The target is a DUF2630 family protein from Phyllobacteriaceae, and the sequence used here may be one domain of it. The site lies along two helical stretches that present nonpolar side chains alongside charged ones. The binder is a nanobody (VHH). All structures and outcomes described here are computed predictions, and none comes from a laboratory measurement.

Target sequence: MAYDDQITKRLAAIHSRLDQIAKEEAHPNLLGGEASRRVYDTQRDLLIAETEELLDRWERLRDAHQTPEAN

Starting nanobody: QVQLQESGGGLVQAGGSLRLSCAASGFSFFLYKMGWYRQAPGKEREFVAAIKRRGGTNYADSVKGRFTISRDNAKNTVYLQMNSLKPEDTAVYYCAATVFHGGRLGDYWGQGTQVTVSS

The predicted pose of the binder on its target:
Amino acid sequence: MAYDDQITKRLAAIHSRLDQIAKEEAHPNLLGGEASRRVYDTQRDLLIAETEELLDRWERLRDAHQTPEAN
Amino acid sequence: QVQLQESGGGLVQAGGSLRLSCAASGFSFFLYKMGWYRQAPGKEREFVAAIKRRGGTNYADSVKGRFTISRDNAKNTVYLQMNSLKPEDTAVYYCAATVFHGGRLGDYWGQGTQVTVSS
């Protein structure tokens, strides 16, 4: 199983979830409030941090396969 | 589609300053580390500076203290402030990022902007 496939699948899911959060926040809120905002902020922060780690991991794998590393 | 467009290059005398800009489009800029690279004639492309989405920076030893990378996420733009320029800084400067787009990760580069430092 290619390691790159697992990273790209997770990145796709993260981008989809971030897009969904943005759409939910942009609509007139029928069930929103401060509690909903705190939940979205927490989820967004976690997803963004995971994205950063996945990209760093992919860059290390790319460089191990003879691709010049951007440092 | 992912696009990176550099600007701000030109001719400057040694000791002078230039500010490069890189405008990004076609991806969620705020998620990504951005970088600057340069290539002088007859040399391999070399790393200059990088900035993470939260502002953490990293520099090549040859430019530390003289160059400053920054970003403006609202404008989807990354900058390179170059001070105390030397003739050895003469190169084509490229903006670059590794971006997830179209279901895959890839490296994207701008067309480059020429910086020429005369003595």

Residues are numbered sequentially along each chain, without an antibody numbering scheme. In the starting nanobody's CDR1, F30 rests on target I48, and L31 on target H15, L18 and I48. Binder Y32 hydrogen-bonds to target H15 and touches L55, while binder K33 forms a salt bridge with target E59. In CDR2, R53 lies against target I48. In CDR3, T98, F100, L105 and D107 together reach both helical stretches.

Each mutant is made from, and compared with, the best design so far, called the template.

## Mutant 1: T98L

What happens when T98L replaces a small polar side chain in CDR3 with a larger nonpolar one?

Result: The mutant ranks about the same, and the template stays. Threonine touches target W58 and hydrogen-bonds to R62. Leucine gives up that bond but lies against target L55, W58 and E59, and binder R53 gains a salt bridge with target E52. The gains and the loss may roughly cancel.

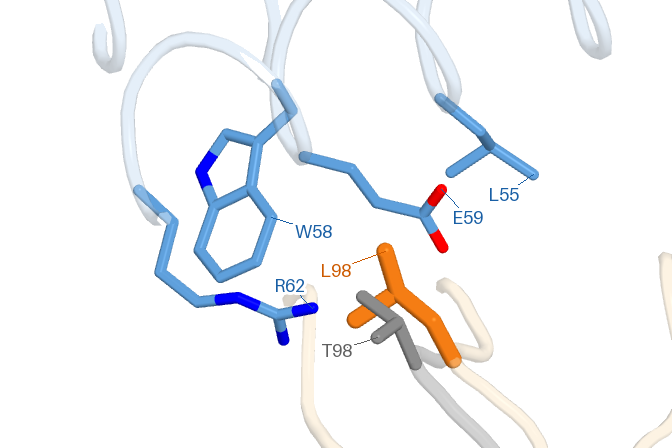
T98L, with the old side chain in gray, the new one in orange, and target L55, W58, E59 and R62 in blue. Dashes in these pictures mark polar contacts in a single prediction; the text follows the consensus of the predictions, so the two can differ.

## Mutant 2: S28L

How does the nanobody fare with S28L in CDR1?

Result: It ranks better and becomes the template. Serine has no stable contact with the target, whereas leucine just grazes target H15 and L18. Binder L31 also picks up target T51. The longer nonpolar side chain probably extends the patch that CDR1 covers, although its own contact is light.

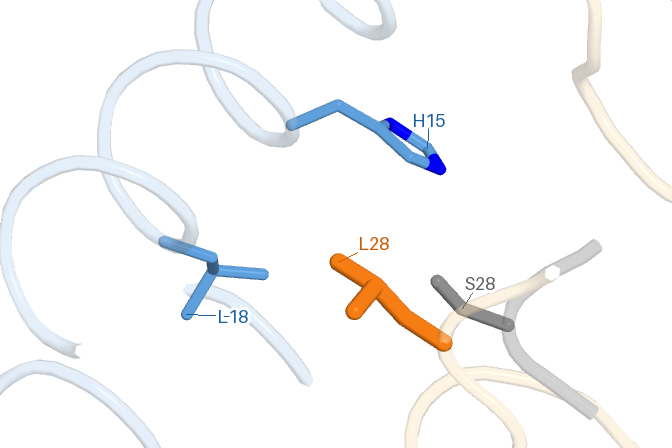
S28L beside target H15 and L18.

## Mutant 3: L105W

What does L105W, which puts a large aromatic side chain in CDR3, do to the ranking?

Result: This mutant ranks worse and is set aside. Leucine sits against target L11, L55 and W58, spanning the two helical stretches. With tryptophan, the complex cannot be modelled reliably. The rigid double ring may be too bulky for this spot.

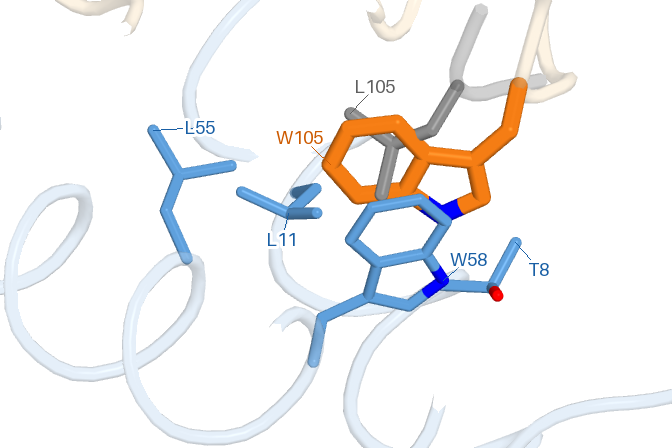
L105W among target T8, L11, L55 and W58.

## Mutant 4: L105M

How does the flexible, unbranched side chain of L105M compare with leucine?

Result: Predicted binding is essentially unchanged, so leucine stays. Methionine keeps the contacts with target L55 and W58 but loses L11. Its similar size and nonpolar character appear to be enough here.

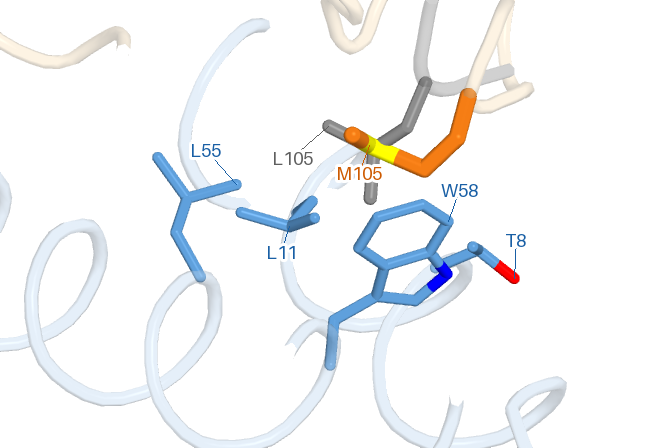
L105M with target T8, L11, L55 and W58.

## Mutant 5: F30R

What follows when F30R exchanges an aromatic ring in CDR1 for a positive charge?

Result: The change is predicted to impair binding and is dropped. In the template, F30 lies on target L18 and I48, while the mutant has no dependable binding pose. A charged side chain is probably a poorer cover for these aliphatic residues than a phenyl ring.

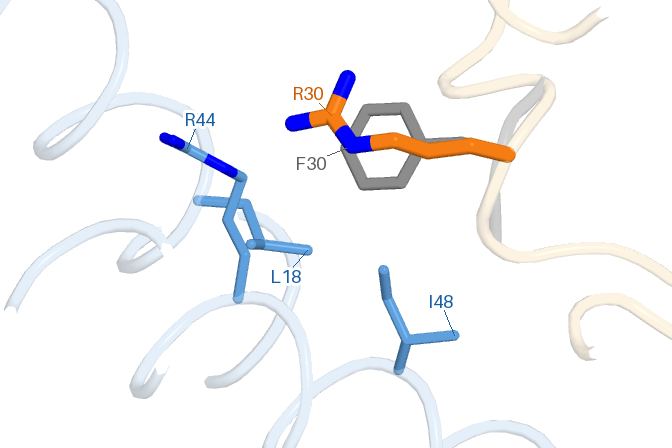
F30R laid onto the template's pose, with target L18, R44 and I48.

## Mutant 6: L105V

What is the effect of shortening the CDR3 leucine with L105V?

Result: The mutant ranks about level with the template, which is retained. Valine still meets target L55 and W58 but no longer reaches L11. Elsewhere, binder K52 gains contact with target E52, and binder T98 touches and hydrogen-bonds to target E59, while binder L31 loses target T51. A smaller nonpolar residue seems tolerable, perhaps helped by these adjustments.

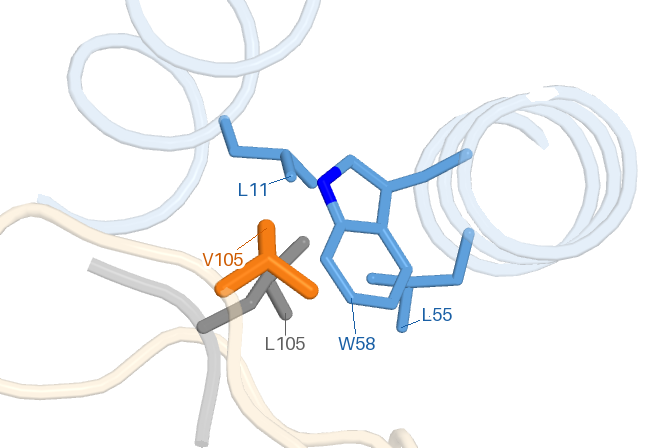
L105V next to target L11, L55 and W58.

## Mutant 7: F100E

How does F100E, which places an acidic residue in CDR3, affect predicted binding?

Result: It ranks far worse, and phenylalanine stays. The ring covers target T8, L11, A12 and H15, along one face of a helix. Glutamate leaves the nanobody's placement uncertain. It likely forfeits that packing and brings a charge to a surface where shedding water is costly.

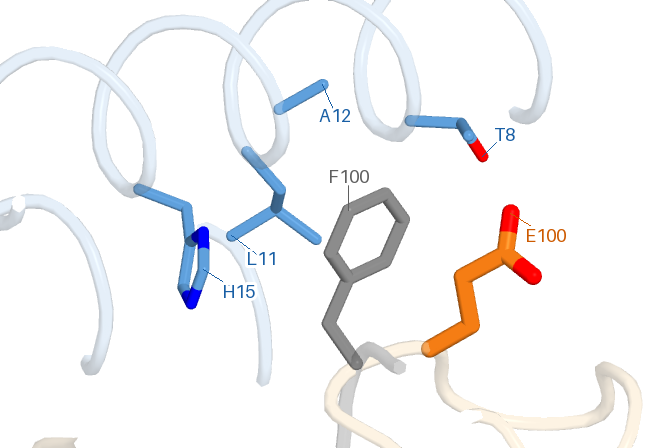
F100E with target T8, L11, A12 and H15.

## Mutant 8: F100V

Where does F100V, with a small nonpolar side chain at the same position, rank?

Result: Valine is predicted to impair binding severely and is not kept. No trustworthy pose emerges to show what replaces the ring's contacts with target T8, L11, A12 and H15. Nonpolar character alone seems insufficient, which suggests that size or shape also matters.

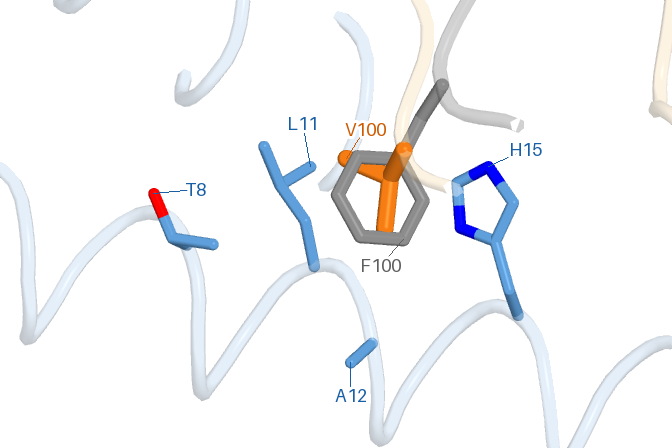
F100V alongside target T8, L11, A12 and H15.

## Mutant 9: F30P

What happens when F30P introduces proline into CDR1?

Result: The mutant ranks worse, so the template keeps F30 and its contacts with target L18 and I48. The modelled complex is too uncertain to assign contacts to proline, which has less reach and also restricts the backbone. Since arginine ranks worse here too, loss of the ring is a plausible shared cause.

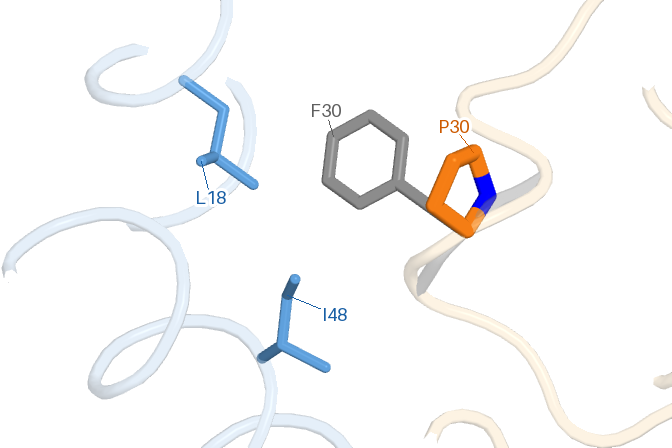
F30P superimposed on the template's pose, with target L18 and I48.

## Mutant 10: L105G

How does the design respond when L105G removes a CDR3 side chain altogether?

Result: It ranks far worse, and the change is discarded. Glycine has no side chain to offer target L11, L55 and W58, and no reliable pose is found. An unfilled space and a looser loop could both contribute. Together with the tryptophan, methionine and valine mutants, this points to a need for moderate nonpolar bulk.

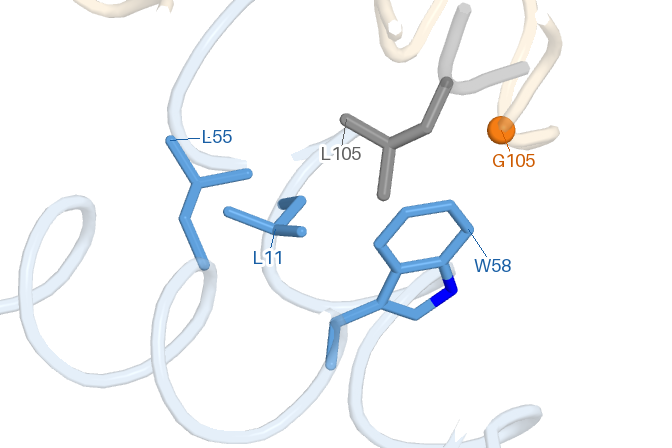
L105G near target L11, L55 and W58.

## Mutant 11: T98L

What does T98L do in a template that carries S28L?

Result: Here it is predicted to improve binding, and the template now carries S28L+T98L. Before the change, T98 touches target W58 but lacks the hydrogen bond to R62 seen in the starting design. Leucine keeps target W58 and adds E59. One reading is that the extra packing no longer costs a hydrogen bond, so the same change can rank differently in a different background.

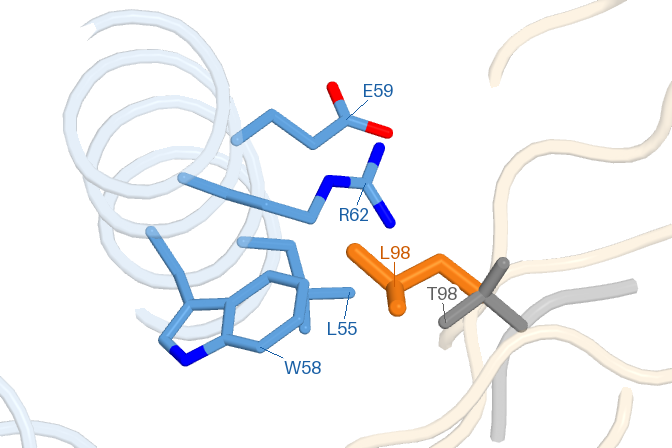
T98L with target L55, W58, E59 and R62.

## Mutant 12: K33H

How does K33H, an exchange of lysine for histidine in CDR1, compare with the template?

Result: Histidine ranks worse, and lysine is retained. The salt bridge with target E59 gives way to a packing contact with target E52. Histidine is shorter and mostly uncharged at neutral pH, so it probably cannot replace lysine's attraction to this acidic surface.

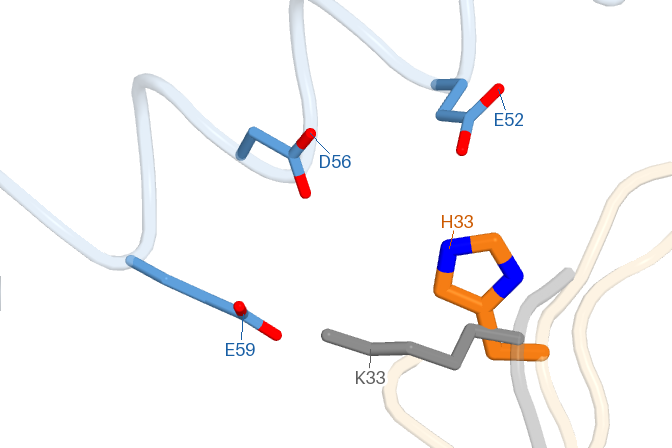
K33H with target E52, D56 and E59.

## Mutant 13: D107I

What comes of D107I, which makes an acidic CDR3 position nonpolar?

Result: The change is predicted to impair binding and is left out. Aspartate forms a salt bridge with target R62, whereas isoleucine finds no lasting partner on the target. The likely cost is a lost charge pair with no packing to make up for it.

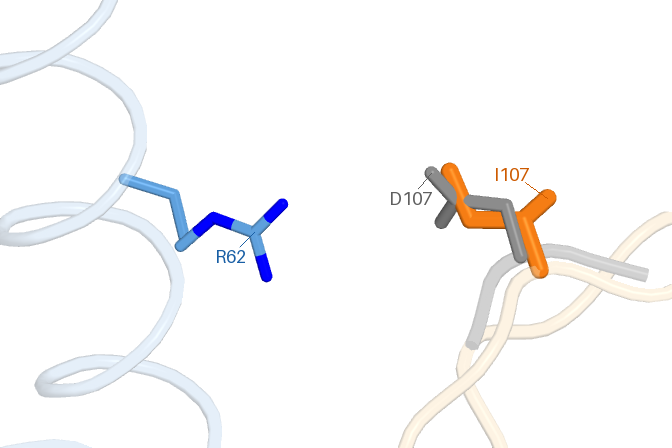
D107I and target R62.

## Mutant 14: F100L

How does F100L, which puts leucine in place of the CDR3 ring, fare?

Result: It ranks worse, so F100 remains. Leucine holds on to target L11, A12 and H15 but loses T8, which binder L105 now touches. Leucine appears to reproduce only part of the ring's broad coverage of the helix.

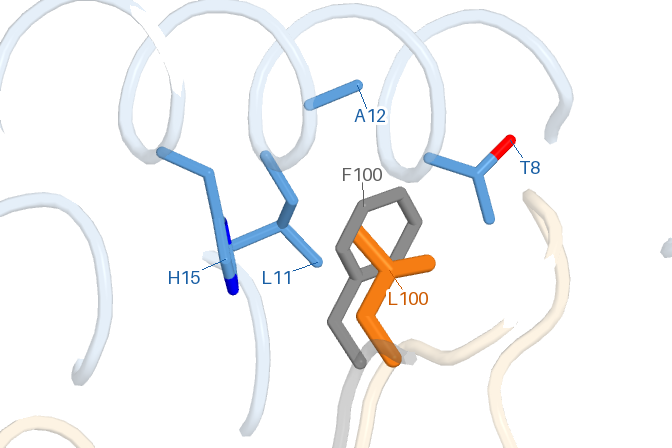
F100L beside target T8, L11, A12 and H15.

## Mutant 15: F100I

What happens with F100I, which introduces an isomer of leucine?

Result: The mutant ranks far worse than the template and is not carried forward. Where phenylalanine spans target T8, L11, A12 and H15, isoleucine yields no dependable pose. Like valine, it branches right next to the backbone. That shape may suit this spot less well than leucine's, though there are no contacts to confirm it.

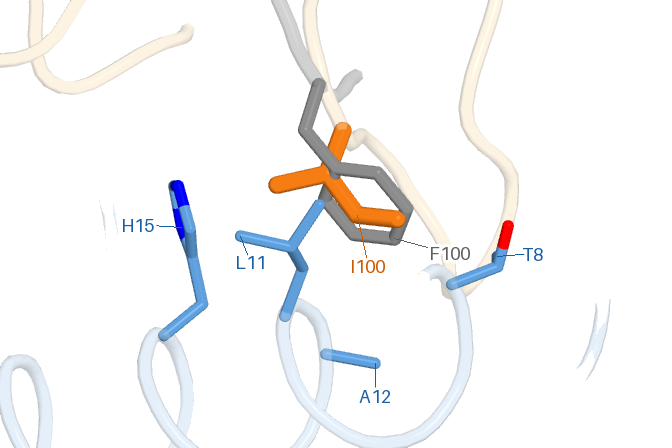
F100I shown with target T8, L11, A12 and H15.

## Mutant 16: R53P

What is the effect of R53P, which replaces a long, charged CDR2 residue with proline?

Result: The mutant ranks far better and becomes the template. Before the change, R53 lies on target I48 and forms a salt bridge with E52. Proline nestles against both, and neighbouring binder R54 takes over the salt bridge with target E52. Proline may hold the loop in a shape that positions R54 well, although the contacts alone do not explain so large a gain.

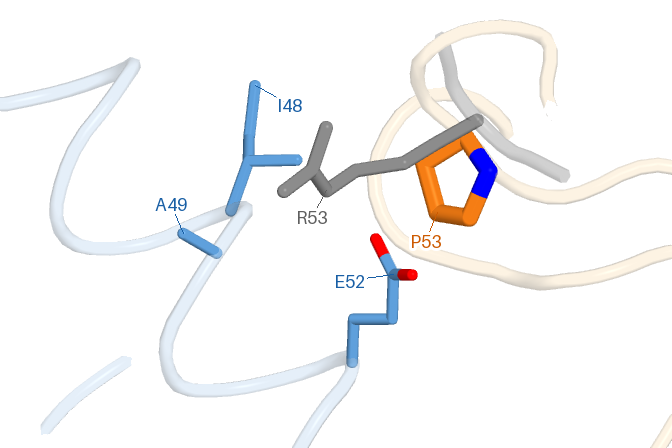
R53P with target I48, A49 and E52.

## The final design

The best design overall carries S28L+R53P+T98L. It ranks far better than the starting nanobody, and its interface is predicted with confidence.

Final nanobody: QVQLQESGGGLVQAGGSLRLSCAASGFLFFLYKMGWYRQAPGKEREFVAAIKPRGGTNYADSVKGRFTISRDNAKNTVYLQMNSLKPEDTAVYYCAALVFHGGRLGDYWGQGTQVTVSS

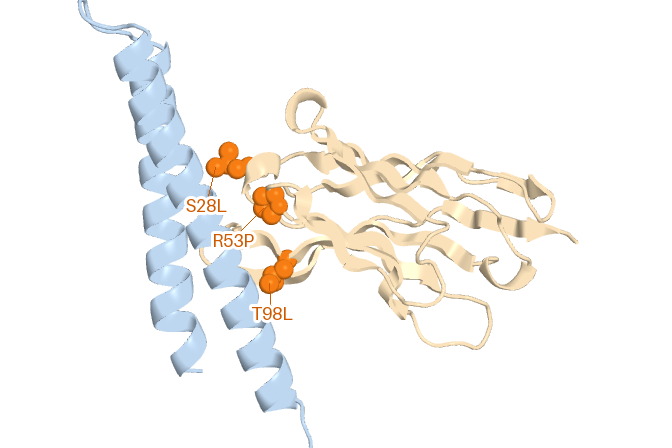
The whole final complex, with the target in pale blue, the binder in pale orange, and the side chains of S28L+R53P+T98L as orange spheres.

## What this target wants from a binder

The predictions favor broad nonpolar coverage of both helical stretches. In CDR3, that means phenylalanine at 100 over target T8, L11, A12 and H15, and a medium-sized nonpolar residue at 105 against target L55 and W58, where leucine, methionine and valine rank alike. Leucine at 98, near target W58 and E59, is favored once binder L28 is present. In CDR1, L28, F30 and L31 together cover target H15, L18, I48 and T51. Binder Y32 adds a hydrogen bond to target H15, though neither it nor L31 is varied here.

Around this packing, the predictions favor complementary charges: binder K33 with target E59, binder D107 with target R62, and binder R54 with target E52, the last accompanied by proline at binder position 53.

The changes to avoid are those predicted to impair binding: replacing F100, especially with glutamate, valine or isoleucine; putting glycine or tryptophan at 105; exchanging F30 for arginine or proline; and giving up the salt bridges made by K33 or D107.